A histidine in a loop, just ahead of a short helix, is the most distinctive residue of this site on a lipid/polyisoprenoid-binding YceI-like domain-containing protein from Chitinophagaceae. Its ring offers both a flat surface and hydrogen-bonding nitrogens. The binder is a helical miniprotein of 87 residues. All structures and outcomes here are computed, and no statement about binding rests on an experiment.

Target sequence: MKTSRTTLFLLTLFFAFTSSIAHAQTKYQSIGGVKLVIEGTSNVHDWDMKSDKGYCSSLFDITNTGTLNGVSYINFMVPAESLKSEHSGMDKNTYKALNTGKYTNISFTAAAVTVKPTGAAGYVLTAKGKLTISGVTRDVVLTANGTMNADKSISYNGSYKLKMTDYNVEPPSIMLGAIKTGEFVTVKFDLLLRSI

Starting binder sequence: MEEFAEFVKKMKKKIKKGELSPEERAEILFDMQEYLELPGNPKNAEVYELIAELLDVMIEYSSKEFKNAAKAVKKVIKKLIEEAKKQ

In silico complex, binder last:
Amino acid sequence: MKTSRTTLFLLTLFFAFTSSIAHAQTKYQSIGGVKLVIEGTSNVHDWDMKSDKGYCSSLFDITNTGTLNGVSYINFMVPAESLKSEHSGMDKNTYKALNTGKYTNISFTAAAVTVKPTGAAGYVLTAKGKLTISGVTRDVVLTANGTMNADKSISYNGSYKLKMTDYNVEPPSIMLGAIKTGEFVTVKFDLLLRSI
Amino acid sequence: MEEFAEFVKKMKKKIKKGELSPEERAEILFDMQEYLELPGNPKNAEVYELIAELLDVMIEYSSKEFKNAAKAVKKVIKKLIEEAKKQ
Repeated sequence: MKTSRTTLFLLTLFFAFTSSIAHAQTKYQSIGGVKLVIEGTSNVHDWDMKSDKGYCSSLFDITNTGTLNGVSYINFMVPAESLKSEHSGMDKNTYKALNTGKYTNISFTAAAVTVKPTGAAGYVLTAKGKLTISGVTRDVVLTANGTMNADKSISYNGSYKLKMTDYNVEPPSIMLGAIKTGEFVTVKFDLLLRSI
Repeated sequence: MEEFAEFVKKMKKKIKKGELSPEERAEILFDMQEYLELPGNPKNAEVYELIAELLDVMIEYSSKEFKNAAKAVKKVIKKLIEEAKKQ
């Protein structure tokens, strides 16, 4: 076989170059429900509400070495009536304030996501997206701490502070206005995503 | 109205006997709110005075944290009693 050393060199160089830049886009979705904790204040005491019924899907750009290189989109939703406190009366007040009979879901969508490595299998995601609550959509920036797990699943957690009146949600007033909730809430999220 | 008066009487008795958990006591506040929000229920001095009676028992027999909530509600109820009596 008469293969010139120039021809073999070019084939070797081409193979090494192509193997170092291979990427794959893979769909991921949440497993076991997205865990949310909504924390707020009042003139009397702090309160929280929880859900484990959120759903999230994303399209990840993963290198052939298993490195998360990019995120093309994030789609998140949660049924608003999946938010529960320790008190059914508080739940009813919240559902009234959110107008859940008309707006059944809270959602976040992003198509501008940056990924920054933070060390061994760790990442920070910065998602510029749209948060919709009670029919009102706002541009927001969410930050999440991510981990690529050994089983190829991806764990994310983070928090976001919002003002309810930015979404035309009046902070619930309880017992004829005697108990007034603070206008700010902190949303904490914790999710596990797996490839589909 | 008679049903609300019986509800108040029953809840006062249970609170005094220590038969309600903190969570169950907090639900009483929401139950009173729901009564006031139902369109067929009266919003008069008699109803507000029953609420004030129940709140007095809640204040006397509750932890400091819940006591503060009940006191905040009582201030509003006292104002409503005064307003209802001017009519």

The histidine is the target's H87. The adjoining target helix includes S88, G89, M90, K92 and N93, and a largely hydrophobic loop runs from S173 to I179. The binder's second helix spans both regions, with F30 lying against the target's H87, G89, M90 and I174, while its fourth helix meets the hydrophobic loop. Each variant is built on, and compared with, the template, meaning the best design up to that point. All edits are to the binder.

## Variant 1: position 26

A26->I is predicted to leave binding essentially unchanged. In the binder's second helix, alanine only grazes the target's H87, whereas isoleucine rests against it. The added contact brings no evident advantage, and the starting design remains the template.

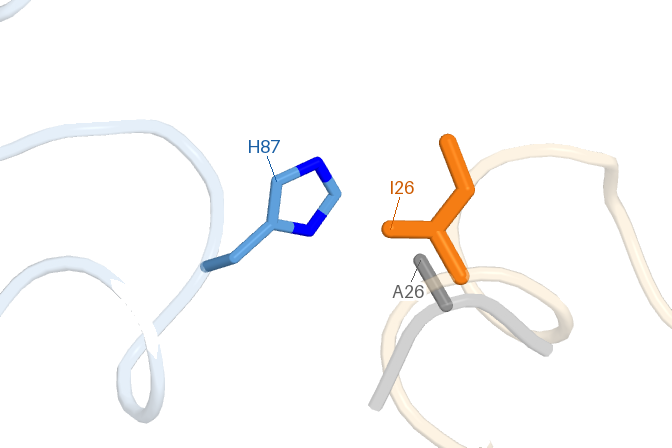
A26->I beside the target's H87, with the old side chain in gray, the new one in orange and target residues in blue. These views use one predicted model apiece and draw its polar contacts as dashes; only those that persist from model to model count as bonds in the text.

## Variant 2: positions 33 and 80

Q33->H + L80->F is predicted to diminish binding. In the template, Q33 hydrogen-bonds to the target's N93 and the backbone of M175 and lies against I174, while L80, in the fourth helix, meets the target's L176. Rigid rings may fit these places poorly, but the variant cannot be placed reliably on the target, and neither edit can be singled out.

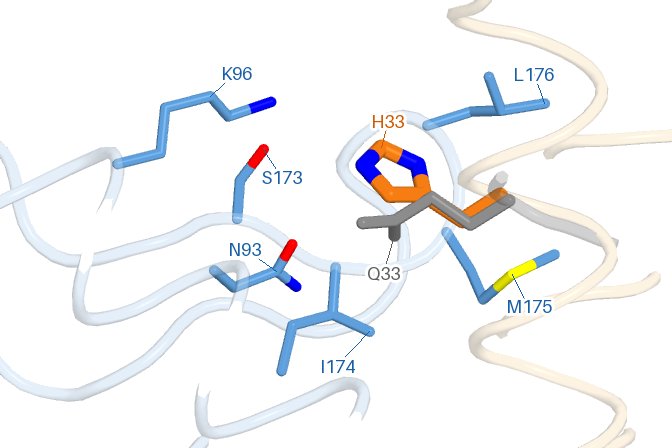
Q33->H overlaid on the template's pose, near the target's N93, I174 and M175.

## Variant 3: positions 69, 76 and 77

For A69->K + V76->I + I77->V, the prediction is diminished binding. All lie in the fourth helix: A69 brushes the target's V44 and I179, V76 sits against its L176 and A178, and I77 makes no lasting contact. A charge or extra bulk beside this nonpolar surface could be unfavorable, although the variant's pose is too uncertain to tell.

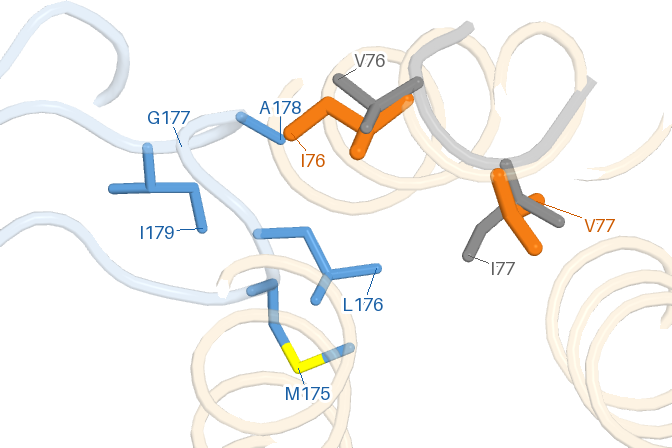
V76->I and I77->V overlaid on the template's pose, beside the target's loop from M175 to I179.

## Variant 4: positions 27 and 29

Binding is predicted to diminish with E27->Q + L29->R. The template's E27 lies against the target's H87 and hydrogen-bonds to both the side chain and backbone of S88, while L29 skims the target's M175. No dependable pose emerges. Glutamine keeps glutamate's shape without its charge, and arginine brings a charge near methionine, so either could be responsible.

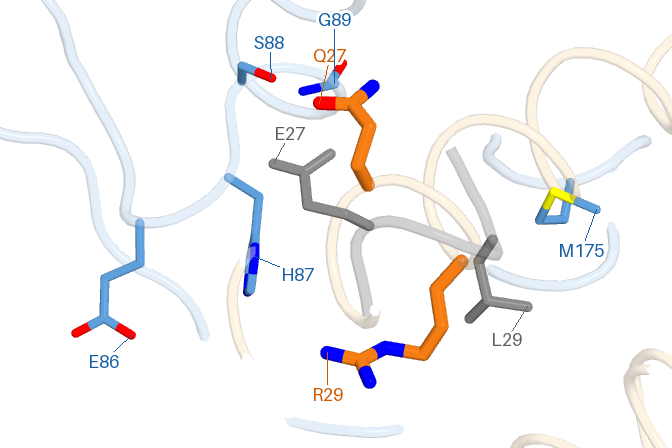
E27->Q and L29->R overlaid on the template's pose, with the target's H87, S88 and M175.

## Variant 5: positions 27 and 36

E27->V + L36->R is predicted to diminish binding. Valine cannot form the side-chain hydrogen bonds that E27 makes with the target's S88, and arginine replaces a leucine at the margin of the target's nonpolar L176. Both are plausible costs, but the variant's placement is unresolved and their effects cannot be separated.

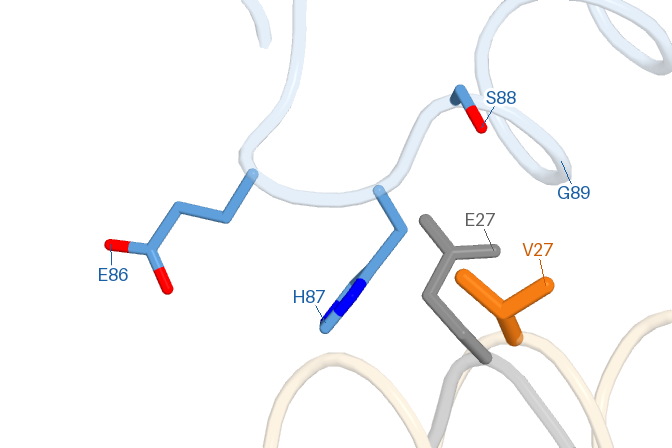
E27->V overlaid on the template's pose, facing the target's E86 to G89.

## Variant 6: position 34

The single edit E34->Q is predicted to diminish binding. In the template, this second-helix glutamate forms a salt bridge with the target's K92. The variant has no trustworthy pose, but because glutamine is about the same size, the missing negative charge is the likely cause.

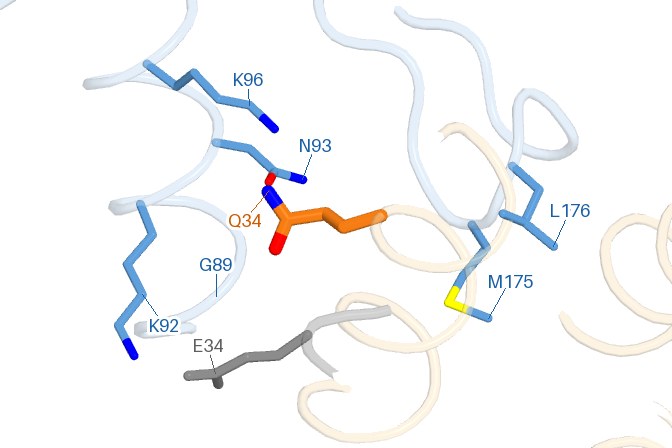
E34->Q overlaid on the template's pose, near the target's K92, N93 and K96.

## Variant 7: position 27

With E27->I, binding is predicted to diminish, and the starting design stays the template. The model finds no settled arrangement for the complex. Isoleucine could in principle cover the target's H87, but it offers no hydrogen bond to S88. This isolated edit suggests that glutamate suits the start of the target helix, where exposed backbone amides commonly favor a carboxylate.

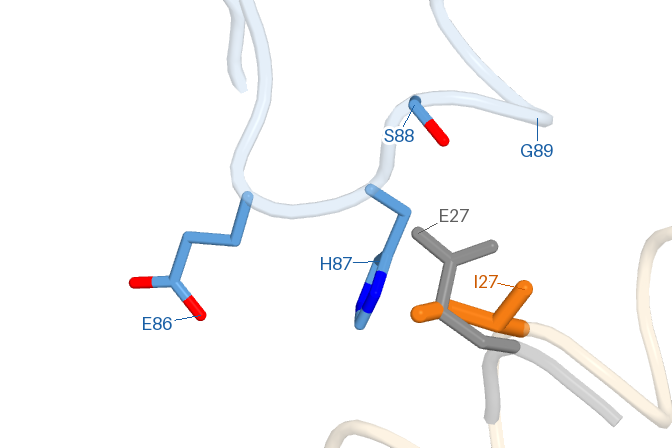
E27->I overlaid on the template's pose, beside the target's H87 and S88.

## Variant 8: position 33

Q33->D is predicted to boost binding, and the variant becomes the template. Aspartate gives up the hydrogen bond to the target's N93, keeps the contact with I174 and the backbone bond to M175, and now also lies against M175. The binder's L36 gains contact with that methionine too, although E34 loses its salt bridge to the target's K92. The shorter side chain may let the second helix settle closer to the hydrophobic loop.

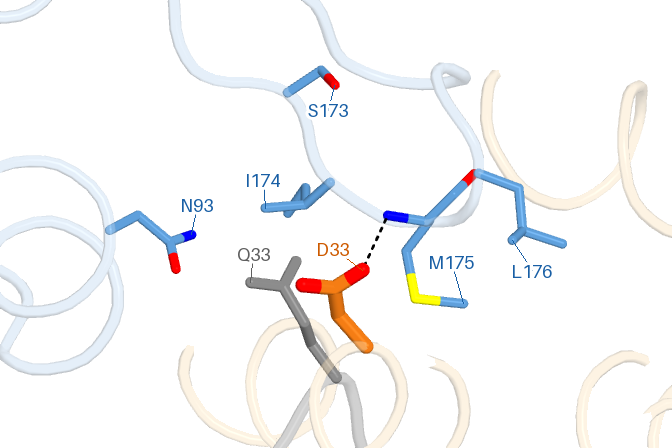
Q33->D with the target's N93, I174 and M175.

## Variant 9: positions 37 and 45

A boost in binding is predicted for E37->K + A45->L, and both edits are carried forward. Position 37 exchanges a salt bridge with the target's K96 for a hydrogen bond to the backbone of the target's S173, plausibly to its carbonyl. The binder's position 45, in the third helix, has no persistent target contact before or after. The new bond is the visible change, but the leucine could contribute through the binder's own fold.

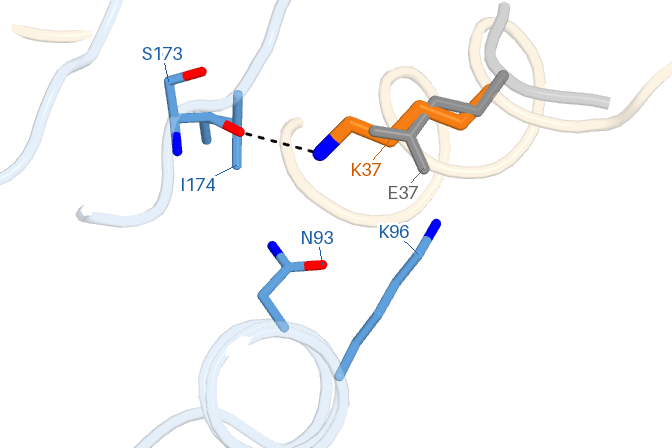
E37->K with the target's K96 and S173.

## Variant 10: positions 4 and 26

F4->L + A26->I is predicted to diminish binding, so the template stands. Isoleucine again makes fuller contact with the target's H87 than alanine, and position 4, in the first helix, stays clear of the target. Elsewhere, the binder's I51 loses a contact it has by now made with the target's M175. Either edit might shift the helices enough to cause this.

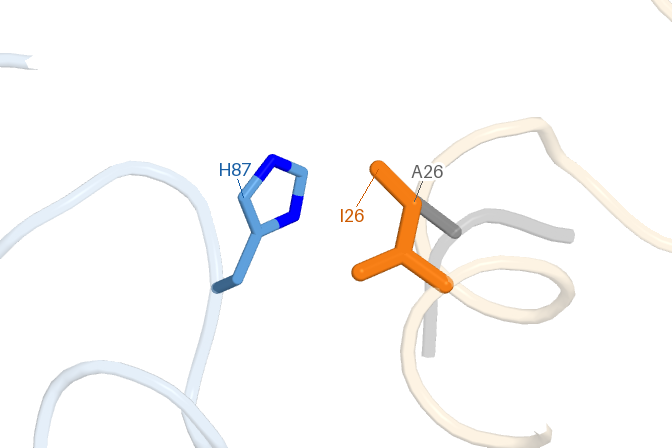
A26->I next to the target's H87.

## Variant 11: positions 27, 36 and 73

The combination E27->L + L36->F + V73->L is predicted to diminish binding sharply. In the template, E27 hydrogen-bonds to the target's backbone at S88 and G89, L36 contacts its M175 and L176, and V73 contacts its M175, A178 and I179. The variant yields no credible pose. Removing the carboxylate while enlarging both hydrophobic residues probably disturbs both parts of the site, in unknown proportions.

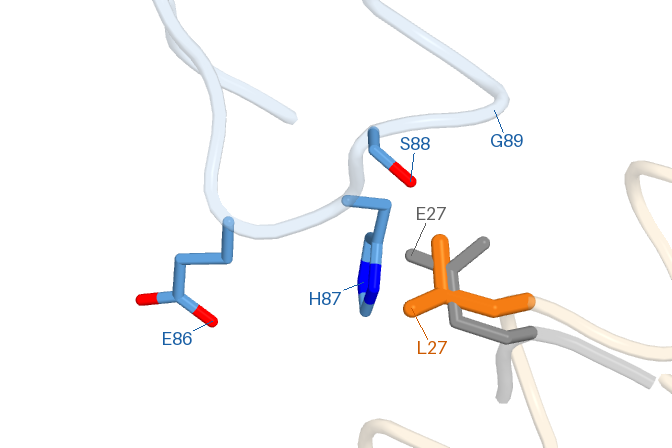
E27->L overlaid on the template's pose, near the target's H87, S88 and G89.

## Variant 12: positions 72 and 76

Binding is predicted to diminish greatly with A72->G + V76->A. Glycine loses alanine's light contact with the target's V44 and A178. At position 76, valine's contact with A178 gives way to a marginal one with the target's L176, and the binder's E27 also slips off the target's H87. Smaller side chains probably leave the loop poorly covered, and glycine may also destabilize the fourth helix.

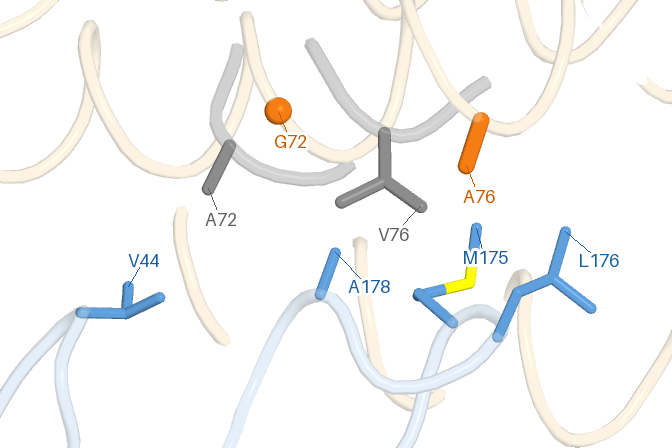
V76->A and A72->G with the target's V44, L176 and A178.

## Variant 13: position 26

On the present template, A26->I alone is predicted to diminish binding and is not kept. Isoleucine reaches the target's H45 as well as H87, and the binder's L80 gains contact with the target's L176. However, L36 leaves the target's M175, and K37 loses its bond to the S173 backbone. Extra bulk at one end of the second helix may displace the other, so an edit that is neutral in one background can be costly in another.

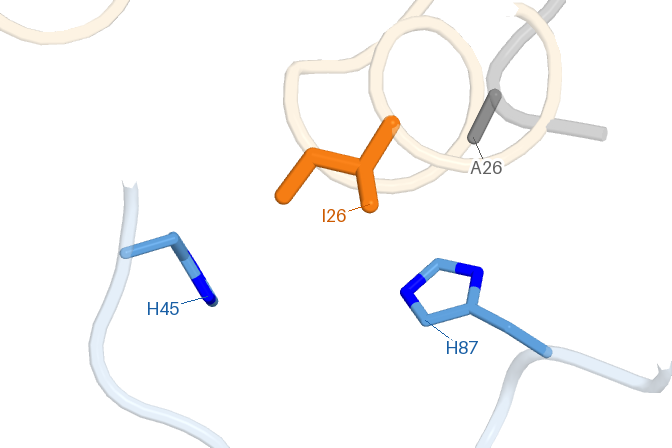
A26->I with the target's H45 and H87.

## Variant 14: positions 15, 26 and 31

I15->V + A26->I + D31->E is predicted to boost binding, and all three edits enter the template. I26 rests against the target's H87, while positions 15 and 31, in the first and second helices, make no stable target contact. The binder's E65, in the fourth helix, now lies against the target's H45 and hydrogen-bonds to it and to H87, although D33 loses its nonpolar contact with M175. Since isoleucine alone does not help, the gain seems to need one or both accompanying edits, perhaps through a repositioning of the helices.

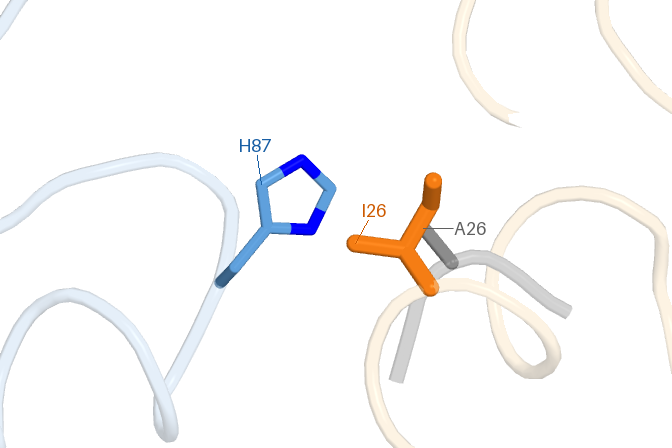
A26->I alongside the target's H87.

## Variant 15: positions 34 and 52

For E34->D + A52->L, the prediction is a boost in binding, and the variant becomes the template. The salt bridge from position 34 to the target's K92, present again by this stage, survives the shortening to aspartate. Position 52, in the third helix, remains away from the target, and the binder's E23 gains a hydrogen bond to the target's H87. That bond may contribute, but the contacts do not show which edit produces it.

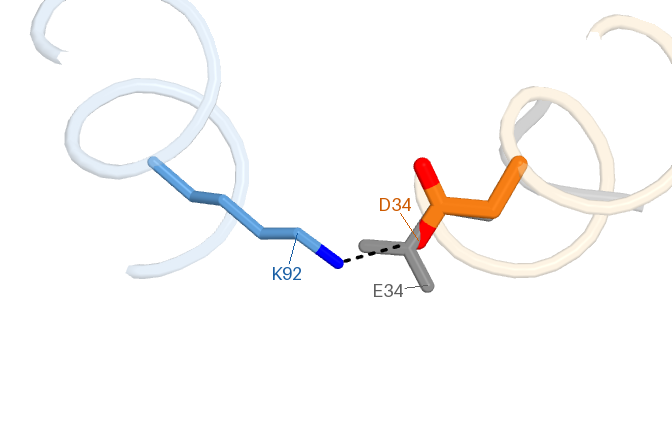
E34->D with the target's K92.

## Variant 16: positions 30 and 65

F30->Y + E65->D is predicted to diminish binding markedly. Tyrosine keeps phenylalanine's contacts with the target's H87, G89, M90 and I174, but aspartate loses both histidines and only skirts the target's N43. The binder's E27 loses its hydrogen bonds to the target's S88 and G89, and E23 approaches the like-charged E86 of the target. New contacts from I26 to the target's V44 and H45 do not compensate. Aspartate may be too short, or the tyrosine hydroxyl may shift the pose.

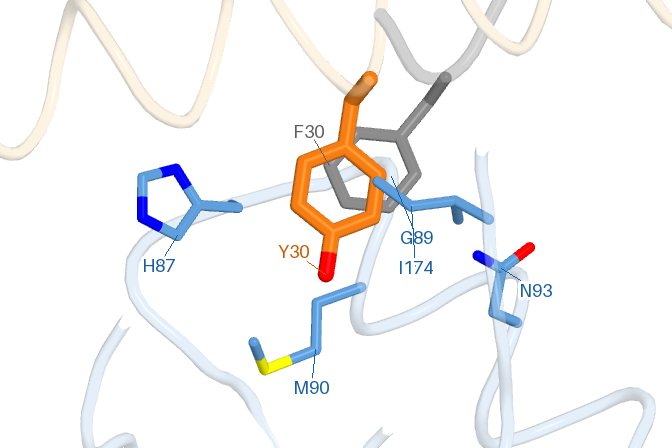
F30->Y among the target's H87, G89, M90 and I174.

## Variant 17: positions 34 and 84

D34->E + A84->L is predicted to leave binding about level, and the template is retained. Either acid forms the salt bridge with the target's K92. Position 84, in the fourth helix, makes no sustained target contact, though the binder's Y48 gains one with the target's L176. Charge therefore seems to matter more than length at position 34, unless the two edits offset each other.

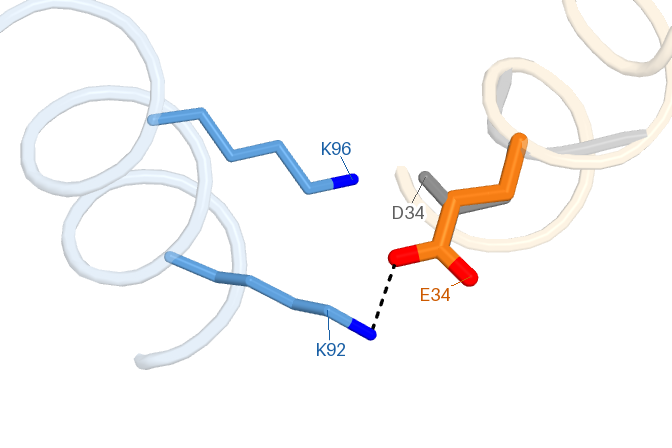
D34->E with the target's K92 and K96.

## The resulting design

The best design overall is variant 15, which carries I15->V + A26->I + D31->E + Q33->D + E34->D + E37->K + A45->L + A52->L. These edits are together predicted to boost binding greatly over the starting design, and the modelled interface is a confident one.

Final binder sequence: MEEFAEFVKKMKKKVKKGELSPEERIEILFEMDDYLKLPGNPKNLEVYELILELLDVMIEYSSKEFKNAAKAVKKVIKKLIEEAKKQ

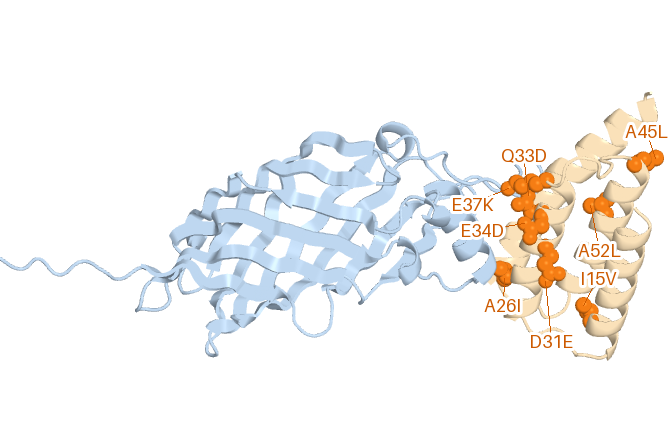
The whole final complex, with the target in pale blue, the binder in pale orange and the side chains that differ from the start as orange spheres.

## What the target favors

Around the target's H87, the predictions favor hydrogen-bonding acids. Glutamate at binder position 27 engages the target's S88 and G89, and every variant replacing it is predicted to diminish binding. The binder's E23 bonds to H87, and E65 reaches both H45 and H87 despite the nearby acidic E86. F30 links this region to the hydrophobic loop. Position 34 favors an acid of either length opposite the target's K92, whereas isoleucine at position 26 is favored only in combination with other edits.

At the target's loop from S173 to I179, the predictions favor polar groups for the backbone and nonpolar ones for the side chains. A short aspartate at binder position 33 bonds to the M175 backbone, and lysine at position 37, tested only with A45->L, bonds to that of S173. The binder's M32, L36, I51 and V73 surround the target's M175, L36 and K43 meet L176, and V73 and V76 cover A178.

The clearest edits to avoid are a hydrophobic residue at position 27 and a neutral amide at position 34. On the evidence of combined edits only, the predictions also disfavor adding bulk or positive charge against the loop's hydrophobic side chains, trimming positions 72 and 76, and pairing tyrosine at position 30 with a shorter acid at position 65.